# An antibody Fv against a DjlA N-terminal domain protein

The target, a co-chaperone DjlA N-terminal domain-containing protein from Winogradskyella, has this sequence: MTVALLQHISYLFYAIAKADNTLSMDEYRSLTEILKRHWTSLDEEQIEVITTQFNALQKANRSPESCFDAFIAYVHQHPEEFTKALRTLLLRSANKIAYAFAKMSKNELHYIAKLSLEFKKINT

The starting binder is an antibody Fv with heavy and light chains: VH: EVQLVESGGGLVQPGRSLRLSCAASGFTFDYHIMHWVRQVPGKGLEWVSGINNNGLLTGYVKSVKGRFTISRDNAKNSLYLQMNSLRAEDTALYYCVKDADLVTMTDYDVSWGQGTLVTVSS VL: DIQMTQSPSTLSASVGDRVTITCRASQSINDDLAWYQQKPGKAPKFLIYKASNLHRGTPSRFSGSGDGTEFSLTISSLQPDDFATYYCLEDKYLALTFGQGTKVEIK

Predicted complex (target, then binder):
């Protein structure tokens, strides 16, 4: 995966994590667990690209909406990079970040709903 | 006009299974969270299960987890509840419930069907 | 888990009375609270969303207030059609949490 793709994946994860305009320790812990357990094709340097960008977005206090829109713009510019396997992994990762058992907020679910609709447009 | 029509209720013995269905119309079904909510006659309302617009996220009340499965078929505008290992305490009127439009976030209306009765008795 | 506590459980009132029902959340839910009316043998009817907004068709004698953990539903002048059970509902999350209900009875 390219650095640009990894950085834009960070925009998506940040938007989900910050959807209620607060970042909880549970959401941050979910990010690191997802990367270690489920993104097994990434080496340590590639994981650091994601976490470094995520922390930069948090320090800048970027709005969730602006980061989500930046990710979707990247999807529109590079639809070929978003294979069926990557789209599936991204949706599952977004769900795990949002997941509190039966406690996912509707703001987090909103971004997941929009993501799913954008991925359906790729139709591959 | 939103319409939610439940079916599949009935009398069954403990340990048996039922499948509830809900036919939905009058709204963009695959934009909405959907739920099953139950009510024992003369008692309060209890949320049973919920499912997001694309079906990837589900939730269950503790007493039914592992026994009940919520699902949806967005092509058929239909919501389902598979109820296995039924118990006497599952006896209730089961409502199909339309919740928030997750895509637009502009529809906060929660709409209810008329319910389908499930009776679990020996 | 969020808990919703309504009070009173039962309220006796006369036509024309001002009635207030309270709902308390165990943690902040901002304004993500709805109110419902239910009559025997009928599905719940939507009254108020986002704590204070009247759903279309809700009579203007109904009003809601609150934010965070403390919410109320007020009926300014009780009418015969208003004798029912009222529920608050927390709707911030995928899981819904209902209050236990308040039965408004004729005195």
């Amino acid at each position: 995966m390219t650095v640009a793709l990894l950085q834009h994946i960070s925009y998506l994860f940040y938007a989900i994590a910050k959807a209620d305009n607060t970042l909880s320790m549970d959401e941050y812990r979910s990010l690191t667990e997802i990367l270690k357990r489920h993104w097994t094709s990434l080496d340590e340097e590639q994981i650091e690209v994601i976490t470094t960008q995520f922390n930069a977005l948090q320090k800048a206090n970027r709005s969730p909406e602006s980061c989500f829109d930046a990710f979707i713009a990247y999807v529109h510019q590079h639809p070929e990079e978003f294979t069926k396997a990557l789209r599936t992994l991204l949706l599952r990762s977004a769900n795990k970040i949002a997941y509190a058992f039966a406690k996912m907020s509707k703001n987090e679910l909103h971004y997941i709903a929009k993501l799913s609709l954008e991925f359906k447009k790729i139709n591959t | 006009e939103v319409q939610l029509v439940e079916s599949g209720g009935g009398l069954v013995q403990p340990g048996r299974s039922l499948r509830l269905s809900c036919a939905a119309s009058g709204f963009t079904f695959d934009y909405h969270i959907m739920h099953w909510v139950r009510q024992v006659p003369g008692k309060g309302l209890e949320w049973v299960s919920g499912i997001n617009n694309n079906g990837l996220l589900t939730g269950y009340v503790k007493s039914v987890k592992g026994r009940f499965t919520i699902s949806r078929d967005n092509a058929k505008n239909s919501l389902y509840l598979q109820m296995n290992s039924l118990r006497a305490e599952d006896t209730a009127l089961y409502y199909c419930v339309k919740d928030a439009d997750l895509v637009t976030m502009t529809d906060y209306d929660v709409s209810w069907g008329q319910g389908t009765l499930v009776t679990v008795s020996s | 888990d969020i808990q919703m506590t309504q009070s009173p459980s039962t309220l006796s009132a006369s036509v024309g009375d001002r009635v207030t029902i309270t709902c308390r959340a165990s943690q902040s839910i901002n304004d993500d609270l709805a109110w419902y009316q239910q009559k025997p043998g009928k599905a719940p009817k939507f009254l108020i969303y986002k704590a204070s907004n009247l759903h279309r068709g809700t009579p203007s004698r109904f009003s809601g207030s609150g934010d965070g953990t403390e919410f109320s539903l007020t009926i300014s002048s009780l009418q015969p059609d208003d004798f029912a059970t009222y529920y608050c509902l927390e709707d911030k999350y995928l899981a819904l949490t209902f209050g236990q209900g308040t039965k408004v009875e004729i005195k």

The site on the target takes in helical Asn95, a loop from Ala102 to Ser105, the helical stretch from Lys106 to Lys120, and Asp20 in another loop. Antibody residues are numbered sequentially along each chain, not by an antibody scheme. None of these binders has been made or assayed, so every structure and binding effect is a prediction. Each candidate carries one or two swaps and is compared with the template, the best design up to that point.

## Along the target's loop and helix

What happens with light Leu94Gly? Predicted affinity falls. Light Leu94, in CDR3, packs against target Leu109 and makes a backbone hydrogen bond with target Met104. The glycine candidate cannot be placed reliably, so its contacts are unknown, but losing a hydrophobic side chain and loosening the backbone are plausible costs.

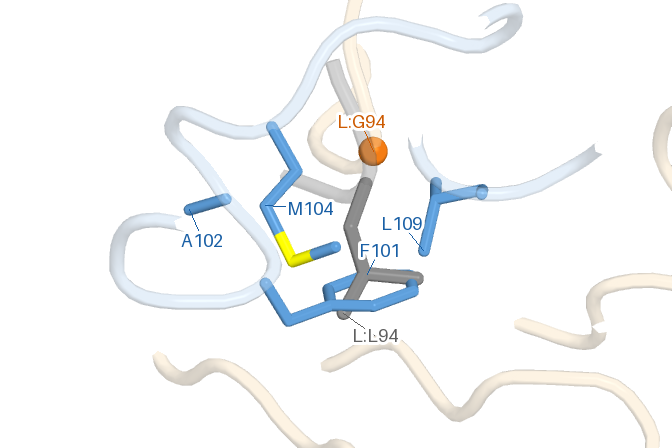
Light Leu94Gly near target Met104 and Leu109, with the old side chain in gray, the new one in orange and target residues in blue. The close-ups each come from a single predicted structure, whose polar contacts are dashed; the text counts only contacts that most of the models share.

How does heavy Val103Ile fare together with light Leu94Val? The pair is predicted to be deleterious. In the template, heavy Val103 in CDR3 rests on target Leu117. Both swaps stay hydrophobic, but the modelled complex is again too uncertain to read. The shorter valine may fail to reach target Leu109, though neither swap can be blamed separately.

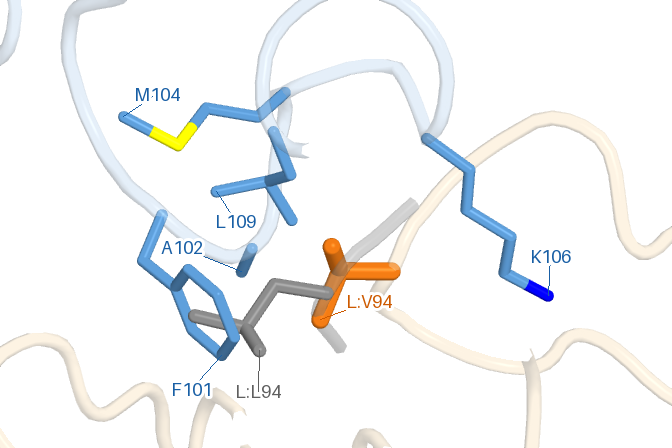
Light Leu94Val with target Met104, Lys106 and Leu109.

What does heavy Asn54Phe do in CDR2? It is predicted to be neutral. The asparagine only grazes target Ile112 and Ser116, whereas the ring lies against both and against Ala113. Heavy Leu57 also picks up target Leu109. The contacts do not explain why this extra packing brings no gain, and the starting design remains the template.

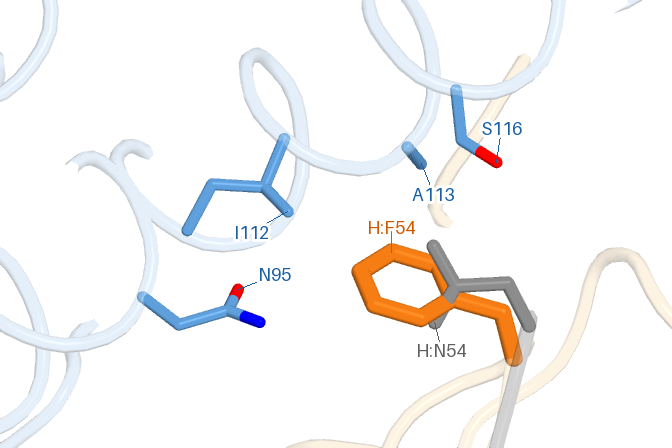
Heavy Asn54Phe beside target Ile112, Ala113 and Ser116.

## Around target Lys106 and up the helix

What follows from heavy Ala100Tyr in CDR3? Predicted affinity rises. Both side chains touch target Lys106, but an aromatic ring probably covers the lysine's long hydrocarbon stem better than a methyl group does. Heavy Met105 gives up that lysine, while heavy Asn53 gains a hydrogen bond to target Ser116, and heavy Leu102 and Val103 make new contacts with target His110. This candidate becomes the template.

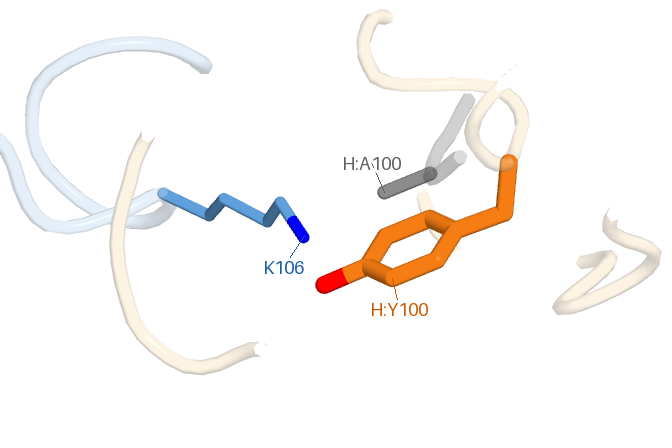
Heavy Ala100Tyr next to target Lys106.

What if light CDR3 takes Asp91Val and Lys92Gln? Predicted affinity falls sharply. Both positions keep their backbone hydrogen bonds to target Lys106, and light Tyr93 adds another, although heavy Asn53 loses its bond to target Ser116. Removing a negative charge near the lysine may matter, as may removing the positive charge that paired with target Asp20 in the starting design. The two effects cannot be separated here.

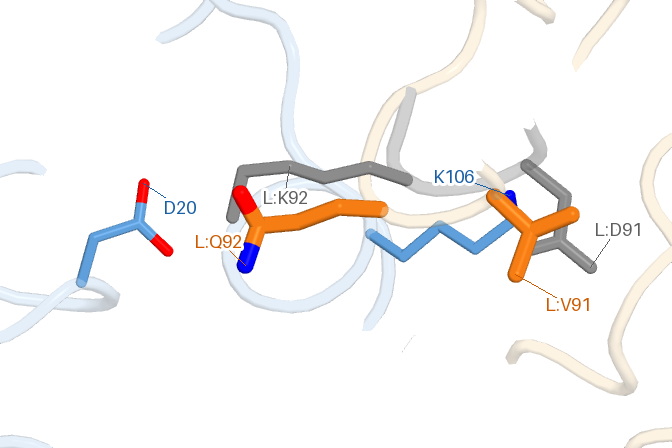
Light Asp91Val and Lys92Gln with target Asp20 and Lys106.

Does heavy Met105Thr make a difference? Predicted affinity stays about level. Threonine sits against target His110 as methionine does, which suggests that this CDR3 contact does not need a long side chain. The template keeps methionine.

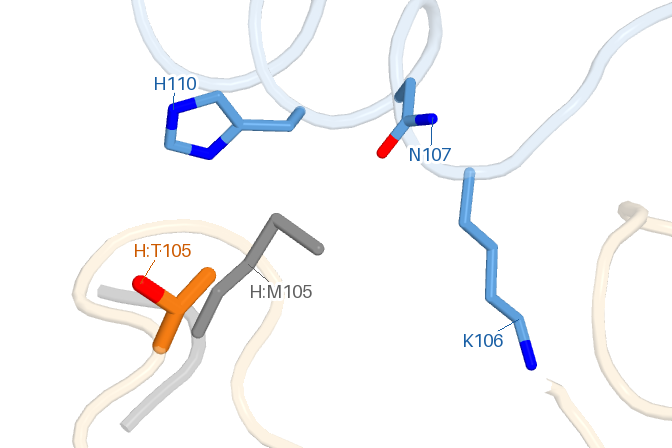
Heavy Met105Thr near target Lys106, Asn107 and His110.

What comes of combining heavy Leu57Arg with heavy Asp99Phe? The combination is predicted to be strongly deleterious. Arginine keeps the leucine's contact with target Met104 and extends to target Asn95 and Tyr99. Phenylalanine, however, finds no stable partner, and the aspartate's salt bridge to target Lys106 disappears. Light Asp32 and Asp91 pair with that lysine instead, while heavy Ile33 and Leu102 lose contact with it. Disturbing the lysine's surroundings is a likely cause, but the arginine may share the blame.

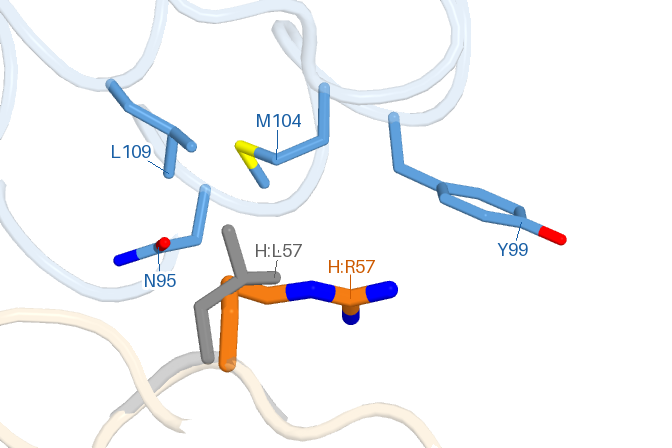
Heavy Leu57Arg among target Asn95, Tyr99, Met104 and Leu109.

And heavy Asp30Phe with light Asp91Asn? Predicted affinity falls. In heavy CDR1, a salt bridge to target Lys120 gives way to packing against target Ser116, Leu117 and Lys120. Light Asn91 keeps the backbone hydrogen bond to target Lys106 and adds another bond to it. Elsewhere, heavy Asn53 loses target Ser116 and heavy Leu102 loses its packing on target His110. Each swap removes an acid near a lysine, which the new contacts may not repay.

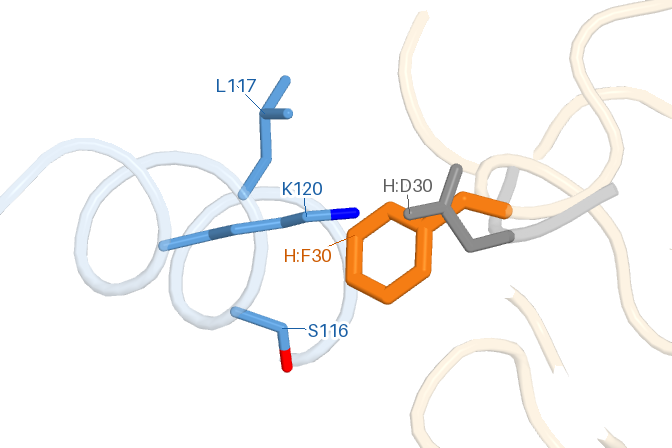
Heavy Asp30Phe with target Ser116, Leu117 and Lys120.

## Heavy CDR2 and neighbouring CDR3

Where does heavy Asn52Leu lead? It is predicted to be beneficial. The asparagine scarcely reaches target Asn95 and Ile112, while leucine settles against target Leu109, probably a better match for this hydrophobic patch. Light Lys92 also gains contact with target Ser105. The improvement comes despite lost hydrogen bonds from heavy Asn53 to target Ser116 and from light Leu94 to target Met104. The template now carries heavy Leu52 and Tyr100.

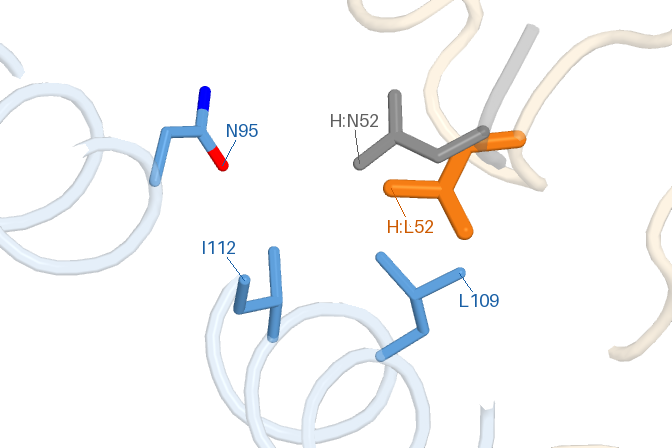
Heavy Asn52Leu with target Asn95, Leu109 and Ile112.

What about heavy Leu57Ile? The swap is predicted to be neutral. Isoleucine retains target Met104 and adds Asn95, Leu109 and Ile112, and heavy Leu52 reaches target Ile112 too. The broader contact does not translate into a gain, so the template is unchanged.

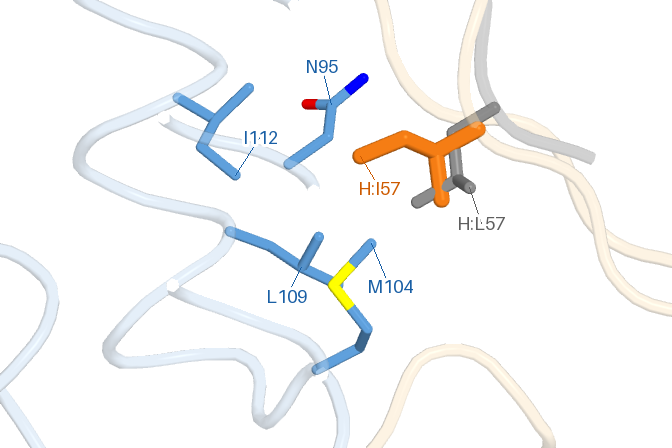
Heavy Leu57Ile among target Asn95, Met104, Leu109 and Ile112.

How do heavy Leu52Asn and heavy Tyr100Arg behave together? Predicted affinity falls steeply. Restoring asparagine gives up the packing on target Leu109, undoing an earlier gain. Arginine still touches target Lys106 but puts a positive charge close to it, which is probably repulsive. Light Leu94 recovers its bond to target Met104, but light Lys92 loses its salt bridge with target Asp20.

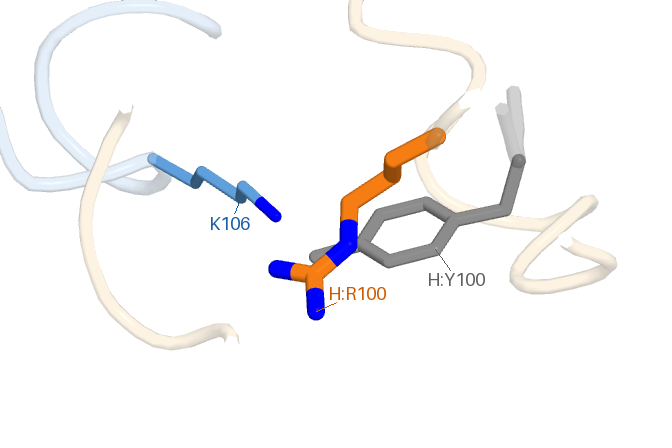
Heavy Tyr100Arg beside target Lys106.

What results from heavy Asn53Phe plus heavy Leu102Phe? The pair is predicted to be highly deleterious. Heavy Phe53 lies against target Ile112 and Ala113 but cannot make the asparagine's hydrogen bond to the Ala113 backbone. Heavy Phe102 keeps target Lys106, Leu109 and the backbone bond to His110, yet loses the leucine's packing on His110 and Ala113. Heavy Ile33 and Asn54 also lose contacts, suggesting that one or both rings fit poorly against the helix.

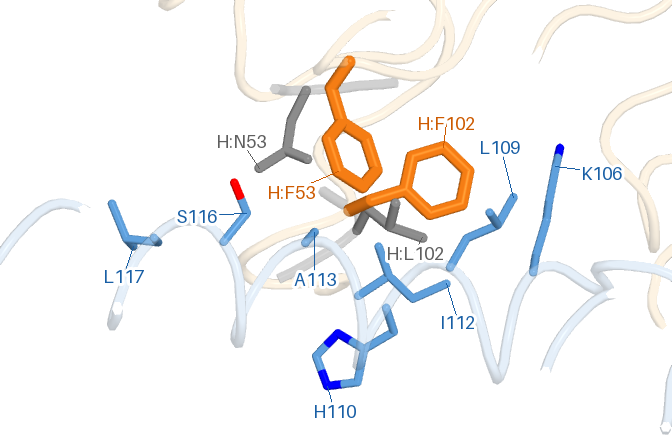
Heavy Asn53Phe and Leu102Phe along target Lys106, Leu109, His110, Ile112 and Ala113.

What is the effect of heavy Leu56Glu with heavy Leu57Ile? Predicted affinity rises. Isoleucine touches target Asn95 and Ile112 as well as the leucine's partner, Met104. Since that swap alone is neutral on the same template, the gain points to the glutamate, by itself or in combination. Neither residue at heavy position 56 holds a lasting target contact, so contacts do not explain it, though longer-range attraction to this lysine-rich site is conceivable. Both swaps enter the template.

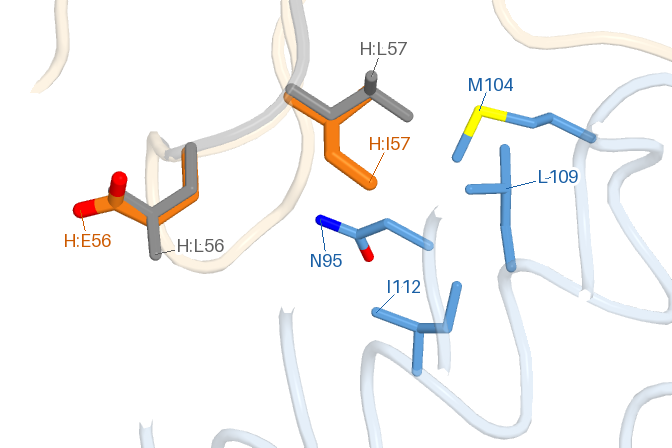
Heavy Leu56Glu and Leu57Ile with target Asn95, Met104, Leu109 and Ile112.

## Light CDR3 beside target Met104

How does light Leu94Thr turn out? Predicted affinity falls a long way. In this template the leucine only brushes target Met104 and Leu109, so its contacts hardly account for the loss. As with glycine and valine here, the candidate has no dependable modelled placement. Leucine may help shape the loop in a way these smaller residues cannot.

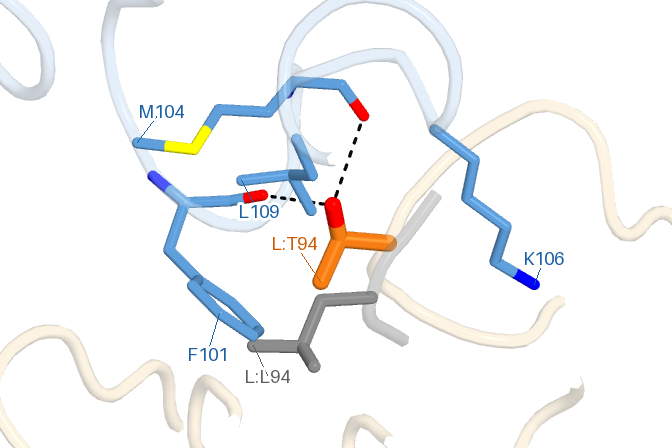
Light Leu94Thr near target Met104, Lys106 and Leu109.

## The assembled interface

The best design carries heavy Asn52Leu, Leu56Glu, Leu57Ile and Ala100Tyr, with the light chain unchanged. Its interface is modelled with confidence, and its predicted affinity is far above that of the start.

Its sequence is: VH: EVQLVESGGGLVQPGRSLRLSCAASGFTFDYHIMHWVRQVPGKGLEWVSGILNNGEITGYVKSVKGRFTISRDNAKNSLYLQMNSLRAEDTALYYCVKDYDLVTMTDYDVSWGQGTLVTVSS VL: DIQMTQSPSTLSASVGDRVTITCRASQSINDDLAWYQQKPGKAPKFLIYKASNLHRGTPSRFSGSGDGTEFSLTISSLQPDDFATYYCLEDKYLALTFGQGTKVEIK

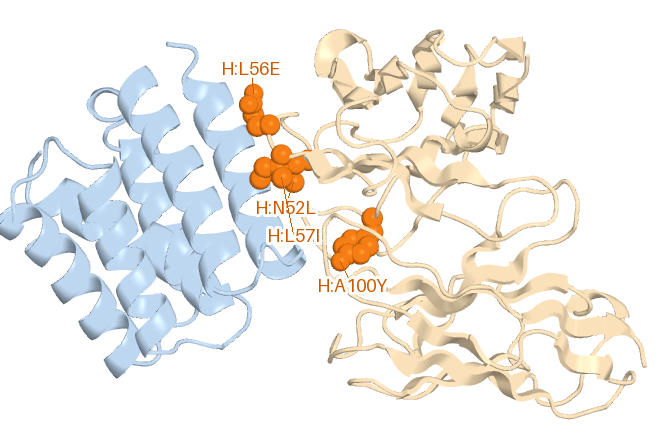
The whole final complex, with the target in pale blue, the binder in pale orange and side chains that differ from the start as orange spheres.

## What this target wants

The predictions favor enclosing target Lys106 with an acid at heavy 99, an aromatic ring at heavy 100 and backbone hydrogen bonds from light Asp91 and Lys92. They favor leucine at heavy 52 against target Leu109, and glutamate at heavy 56 alongside isoleucine at heavy 57, where target Met104 takes either leucine or isoleucine.

On the evidence of paired swaps, they also favor keeping heavy Asn53 and Leu102 against the helix, heavy Asp30 opposite target Lys120, and light Lys92 opposite target Asp20. Heavy 54 and 105 tolerate the alternatives tried.

The predictions argue against shrinking light Leu94, removing acids near the target's lysines, putting a positive charge beside target Lys106, and introducing rings at heavy 53 and 102 together. More contact alone does not reliably raise predicted affinity.